User: Which surface of the target does this antibody Fv cover? The target is DNA-directed RNA polymerase subunit alpha from Caballeronia, possibly just one domain.

Target: MSEEQEPRPRPTRAALHLPRRICNALDRDGLRTIDQLLQVDREHLRTLPGLGPGSVTEIEVALALYGLALKDGGPNE

Starting Fv: VH: QVQLVQSGAEVKKPGASVKVSCKASGYDFSKYFMHWVRQAPGQRPEWMGWIAPDGSYIKYSQKFQDRVNLTRDTSASTVFMELINLRFEDTAIYYCIRQSEREPWGQGTLVTVSS VL: EIVLTQSPLSLPVTLGQPASISCRSSQDLPKIFGFILLNWFQQRPGQSPRRLIYKLSDRDSGVPDRFSGSGSGTDFTLRISRVEAEDIGVYYCMQTGQQPFTFGQGTRLEIK

Computed backbone of the complex, before any changes:
Amino acid sequence: MSEEQEPRPRPTRAALHLPRRICNALDRDGLRTIDQLLQVDREHLRTLPGLGPGSVTEIEVALALYGLALKDGGPNE
Amino acid sequence: QVQLVQSGAEVKKPGASVKVSCKASGYDFSKYFMHWVRQAPGQRPEWMGWIAPDGSYIKYSQKFQDRVNLTRDTSASTVFMELINLRFEDTAIYYCIRQSEREPWGQGTLVTVSS
Amino acid sequence: EIVLTQSPLSLPVTLGQPASISCRSSQDLPKIFGFILLNWFQQRPGQSPRRLIYKLSDRDSGVPDRFSGSGSGTDFTLRISRVEAEDIGVYYCMQTGQQPFTFGQGTRLEIK
């Protein structure tokens, strides 16, 4: 419904220049926008099928190019 | 709780080098990128670069690329910023910053370059 | 690189009154994921900068709602709806849409 009544956010992979395999894994988990991606921590990403430790690092590097970061782990971090 | 504690002030001569340390505590050091920013007296802050959690990827501002070296020692929970061939205009407070949602800053390290 | 120019450089204000600080970029800031990545920082004397606003208009945790950010193209504004004594300090805009990340030259907020 919202897709036809308001612009959908662009997929996160387009602006981050991430490999298609990483974009597909994020899409399967519903992380299609940067705002959605910024709401998860790295431990969550490490649980996703198709994302190994190197892939999570690629995501973090791509965010860091724009001064962005995944959500901090736990309330004490 | 999260803390970034930097090494003390330095006085250096032109042409020398300085290595500033930033010791982290209160979080998992291996999970976060670290930025460095400097601020000369009365000047705008300048971004210098960042280093990945495992040291495998480093990005430098083009202005500093030939003179700055970022390293980290995970066993000591410490990052280092080295600036070589110091000039008078390198006199500044140098800050380490954890790249994260909460973005804590170190207390700053004054480096004074004087003859 | 993108140059950010702030005005005014010094802003005397009366407590309880609004204040606005302008930041102009040398070129349109790129929209990254549909967002303009412009941040605002506050620096108290003798302290490290503290981020107040990121992604143009999002307040950081613990930042009072009297602070707001807005803008488009090359023109951006930090607004304080009612200035309090604790708001005194120097304010910087910063962009992270294009490397190198760059800051404005600062605006000193002072009580009249």

Reply: It covers the helix around Val61, Ala64 and Tyr66, the neighbouring Ile34, and the tail from Gly67 to Glu77. All structures and outcomes here are computed predictions, untested by experiment. Numbering runs sequentially along each chain. Binder residues are marked heavy-chain or light-chain; unmarked residues are the target's.

User: Does heavy-chain Q99L weaken or strengthen the binder's grip?

Reply: It weakens the predicted grip. In CDR-H3, heavy-chain Gln99 rests against Ala64 and Gly67 and hydrogen-bonds to the Leu68 backbone. Leucine's side chain cannot make that bond, which may be why the variant has no reliable pose.

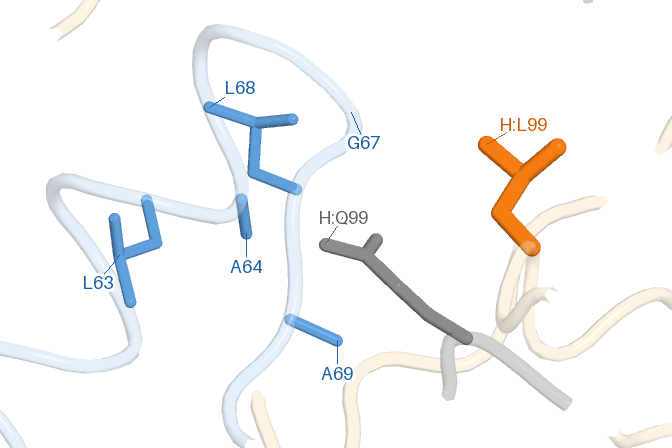
Heavy-chain Q99L overlaid on the parent's pose near Ala64 and Leu68, with the old side chain gray, the new orange and target residues blue. Each close-up shows one of several predicted models, with close polar atoms joined by dashes; the text counts only contacts that most of the models share.

User: Would heavy-chain Y32R count as affinity-maturing?

Reply: No, predicted affinity stays flat. The CDR-H1 tyrosine packs against and hydrogen-bonds to Glu77. Arginine forms salt bridges with Asp72 and Glu77 and bonds to the Lys71 backbone, but heavy-chain Lys31 loses its backbone bond to Arg42, perhaps cancelling the gain.

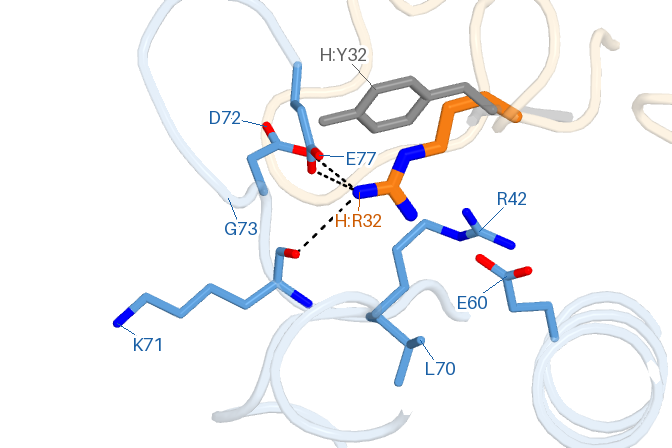
Heavy-chain Y32R near Lys71, Asp72 and Glu77.

User: If built, would a variant with heavy-chain F33I and S100H outbind the parent?

Reply: Probably not; it is predicted to fall short. Heavy-chain Phe33 covers Glu60, Val61 and Ala64, while heavy-chain Ser100 only grazes the tail. The variant cannot be placed confidently, and either mutation could be responsible.

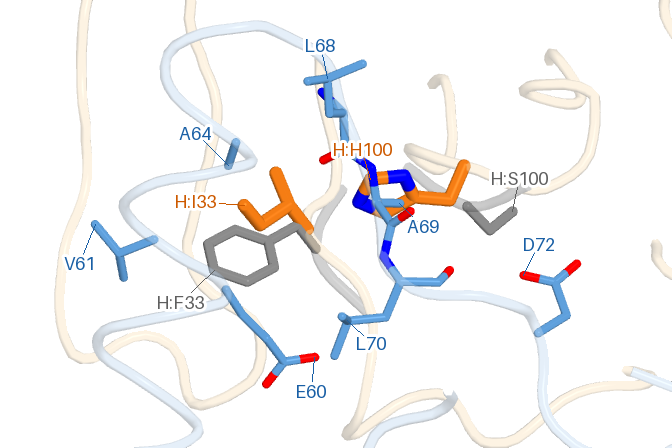
Heavy-chain F33I and S100H overlaid on the parent's pose near Val61, Ala64 and Asp72.

User: Would heavy-chain D28N with Y32T make the binder better?

Reply: Probably not; predicted binding looks unchanged. The asparagine skims the tail, as the aspartate does. Threonine gives up the tyrosine's Glu77 contacts, and hydrogen bonds to Arg42 and Asp72 disappear elsewhere. The contacts do not explain why this costs so little.

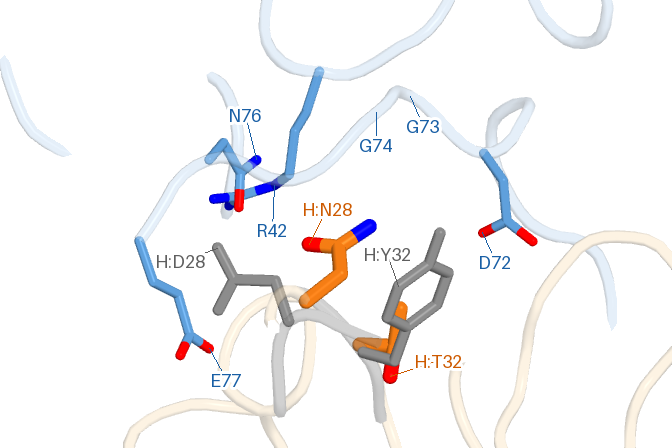
Heavy-chain D28N and Y32T near Arg42, Asp72 and Glu77.

User: Does light-chain T96F make this a better binder?

Reply: No, a worse one in the predictions, with no dependable pose. The CDR-L3 threonine hydrogen-bonds to the Tyr66 backbone and sits against Gly67. Phenylalanine lacks the hydroxyl and may be too bulky there.

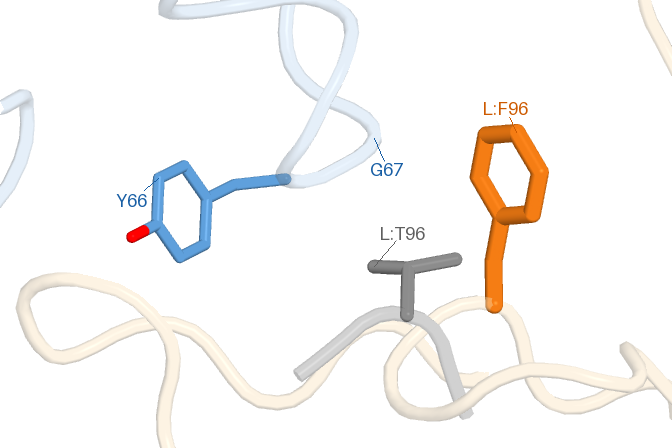
Light-chain T96F beside Tyr66 and Gly67.

User: Does heavy-chain K31N loosen or tighten the grip?

Reply: It tightens the modelled grip, and this variant becomes the parent. The CDR-H1 position keeps its Arg42 contacts and trades a salt bridge with Glu43 for a hydrogen bond to Arg46. Heavy-chain Tyr32 also reaches Arg42. A neutral amide plausibly suits these two arginines better than a positive lysine does.

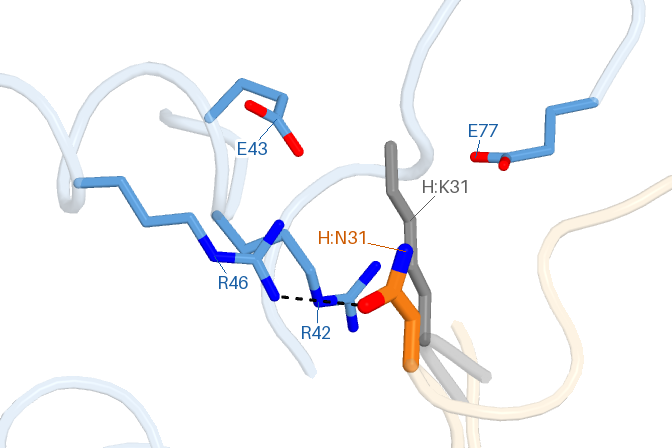
Heavy-chain K31N near Arg42, Glu43 and Arg46.

User: Would light-chain T96N mature affinity?

Reply: No, it erodes predicted affinity. Asparagine loses the bond to the Tyr66 backbone, while light-chain Phe35 and Leu37 lose their packing with Ile34 and Tyr66, respectively. Polarity alone apparently cannot replace threonine's geometry.

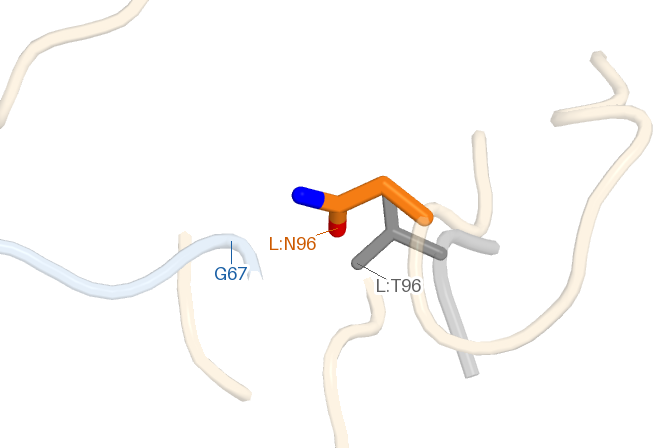
Light-chain T96N near Gly67, with the parent overlaid on the new pose.

User: Assuming the heavy-chain S100R variant were built, would it beat the parent?

Reply: Most likely, yes; it is predicted to bind better and becomes the parent. Serine hardly reaches Ala69, whereas arginine lies against it. The pose shifts, bringing heavy-chain Asp54 onto Thr57 and heavy-chain Tyr57 onto Leu65, although heavy-chain Tyr32 leaves Arg42. The benefit may come from this reseating along the helix.

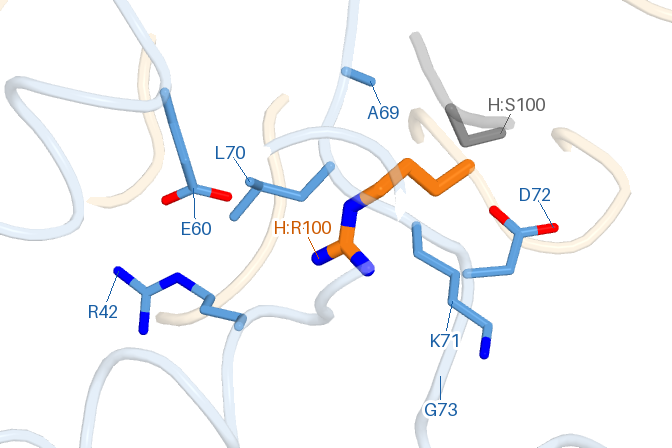
Heavy-chain S100R near Ala69 and Asp72.

User: Would light-chain L37I improve the binder?

Reply: Probably not; predicted binding looks far worse. The CDR-L1 leucine touches Gly67 and Leu68, and isoleucine keeps only Leu68. Light-chain Ile32 also loses Leu68, and light-chain Arg51 its salt bridge with Asp72. Branching nearer the backbone seems to disturb a close fit.

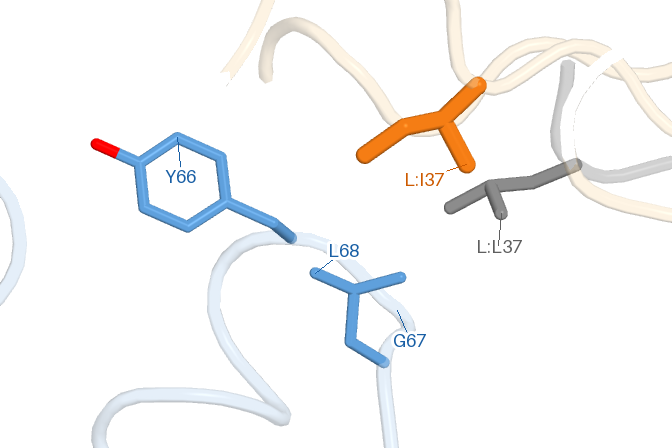
Light-chain L37I beside Gly67 and Leu68.

User: Do light-chain I32V and T96E make a better binder?

Reply: No, a far worse one by prediction. Valine retains Tyr66 but loses Leu68, and the pose shifts. Glutamate, like threonine in this parent, only brushes Tyr66 and Gly67. Either reduced packing or the added charge could be at fault.

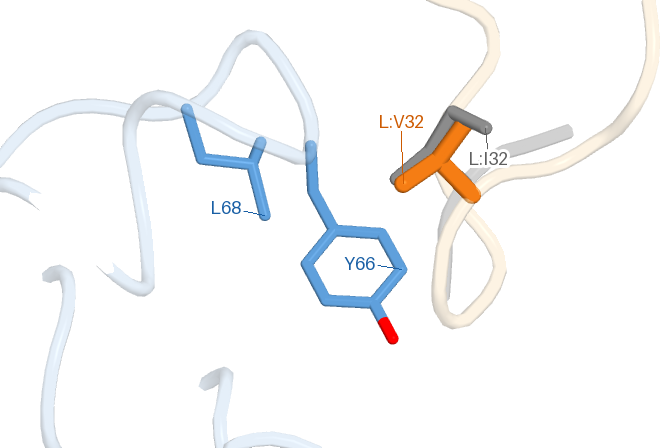
Light-chain I32V beside Tyr66 and Leu68.

User: Do heavy-chain Q99H and E101Q weaken or strengthen the grip?

Reply: They greatly weaken the predicted grip. Histidine gains contacts with Ala64, Gly67 and Leu68, where the parent's glutamine makes little contact. Heavy-chain position 101 leaves Asp72 and Gly73 for Leu38 and Ala69 through Lys71. The shifted pose loses packing on Thr57 and Leu65, which may outweigh the new contacts.

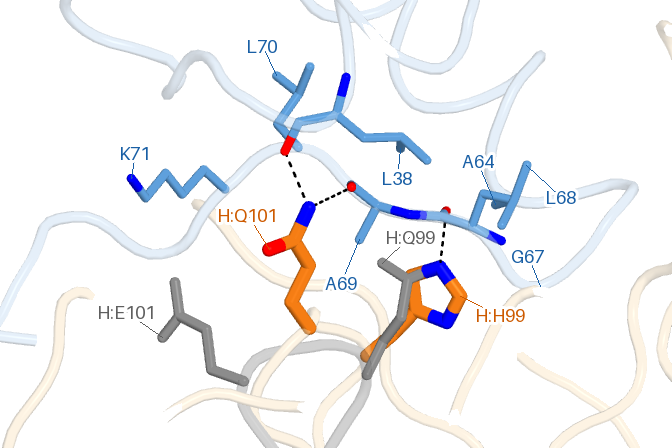
Heavy-chain Q99H and E101Q near Leu38, Leu68 and Lys71, with the parent overlaid on the new pose.

User: Would heavy-chain P53H be considered affinity-maturing?

Reply: No, computed affinity erodes sharply, and no convincing pose emerges. The CDR-H2 proline only skirts Arg42, Thr57 and Glu60, so it may matter for loop shape, or histidine may not fit.

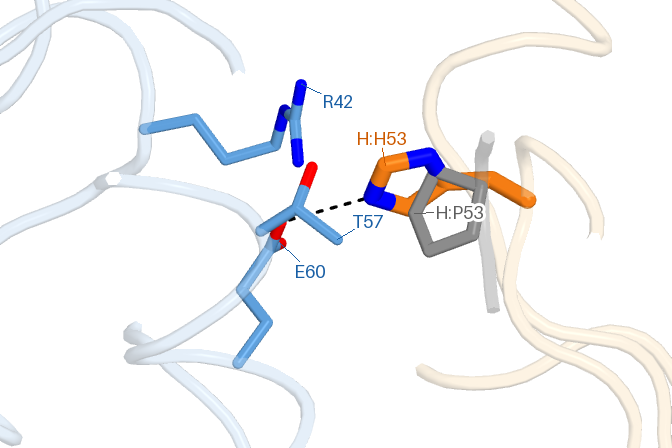
Heavy-chain P53H near Arg42, Thr57 and Glu60.

User: If built, would a variant with heavy-chain D54S and R100D beat the parent?

Reply: Probably not; it is expected to fall far short, and its placement is uncertain. The replaced residues rest on Thr57 and Ala69. An aspartate near Asp72 could be repelled, but neither mutation is isolated.

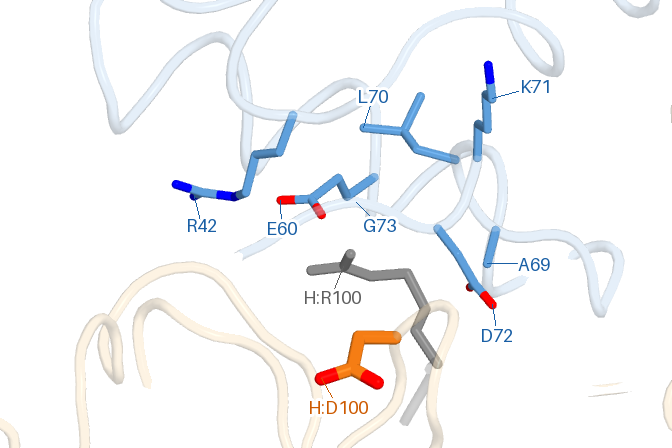
Heavy-chain R100D overlaid on the parent's pose near Ala69 and Asp72.

User: Would heavy-chain D28T with E101R make the binder better?

Reply: Probably, yes; predicted binding improves, and both carry forward. Arginine keeps the Asp72 contacts, packs against Pro75, and replaces a bond to the Gly73 backbone with bonds to those of Gly74, Pro75 and Glu77. Heavy-chain Arg100 gains a salt bridge with Asp72. Threonine just grazes Glu77, where aspartate has no stable contact. Both mutations remove negative charge near an acidic tail, so both may contribute.

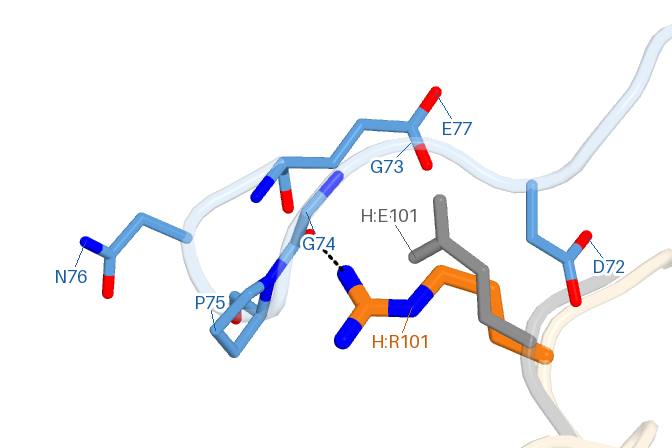
Heavy-chain E101R near Asp72, Pro75 and Glu77.

User: Does light-chain I32L make this a better binder?

Reply: No, the prediction is far worse. Like valine, leucine holds Tyr66 but loses Leu68, suggesting that isoleucine's particular shape spans the two.

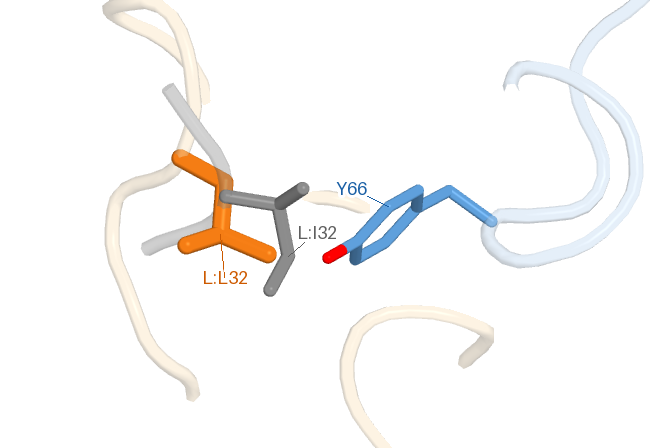
Light-chain I32L beside Tyr66, with the parent overlaid on the new pose.

User: Does heavy-chain Y32H with light-chain I32L weaken or strengthen the grip?

Reply: It weakens the modelled grip. Leucine again misses Leu68, and histidine holds Glu77 but loses the bond to its backbone. Elsewhere, contacts form with Asn76 and Glu77 while packing on Thr57, Leu65 and Ala69 is lost. The drop is smaller than with light-chain I32L alone, so histidine may partly compensate.

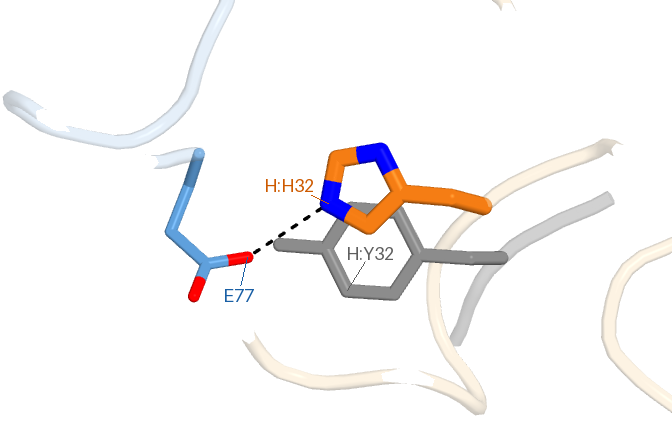
Heavy-chain Y32H beside Glu77.

User: Which design is best overall?

Reply: The one with heavy-chain D28T, K31N, S100R and E101R. It is predicted to bind far better than the start, with moderate confidence in its interface.

Sequence: VH: QVQLVQSGAEVKKPGASVKVSCKASGYTFSNYFMHWVRQAPGQRPEWMGWIAPDGSYIKYSQKFQDRVNLTRDTSASTVFMELINLRFEDTAIYYCIRQRRREPWGQGTLVTVSS VL: EIVLTQSPLSLPVTLGQPASISCRSSQDLPKIFGFILLNWFQQRPGQSPRRLIYKLSDRDSGVPDRFSGSGSGTDFTLRISRVEAEDIGVYYCMQTGQQPFTFGQGTRLEIK

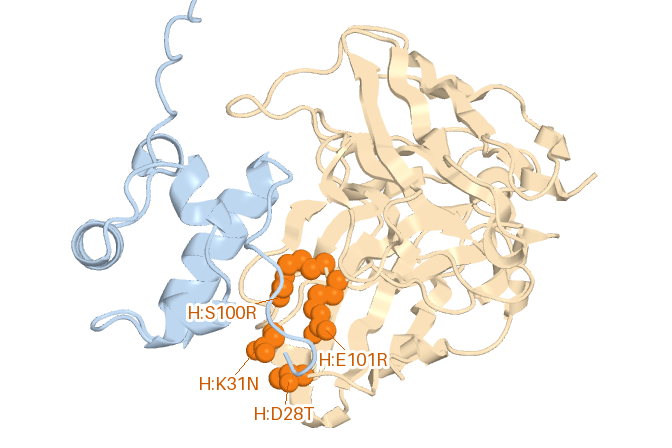
The final complex, with the target pale blue, the binder pale orange and mutated side chains as orange spheres.

User: What does this target want from a binder?

Reply: The predictions favor closely fitted hydrophobic side chains around Tyr66, Gly67 and Leu68, supplied by light-chain Ile32, Phe33 and Leu37. The aromatic heavy-chain Phe33, Trp50 and Tyr57 cover the helix, though their individual contributions are untested. The acidic tail appears to suit arginines at heavy-chain 100 and 101, and Arg42 a neutral amide at heavy-chain 31. Heavy-chain 32 seems tolerant.

The predictions argue against even conservative swaps at light-chain 32 and 37, and against replacing light-chain Thr96, heavy-chain Pro53 or heavy-chain Gln99, despite their sparse final contacts. More tentatively, they disfavor acidic CDR-H3 residues facing the tail.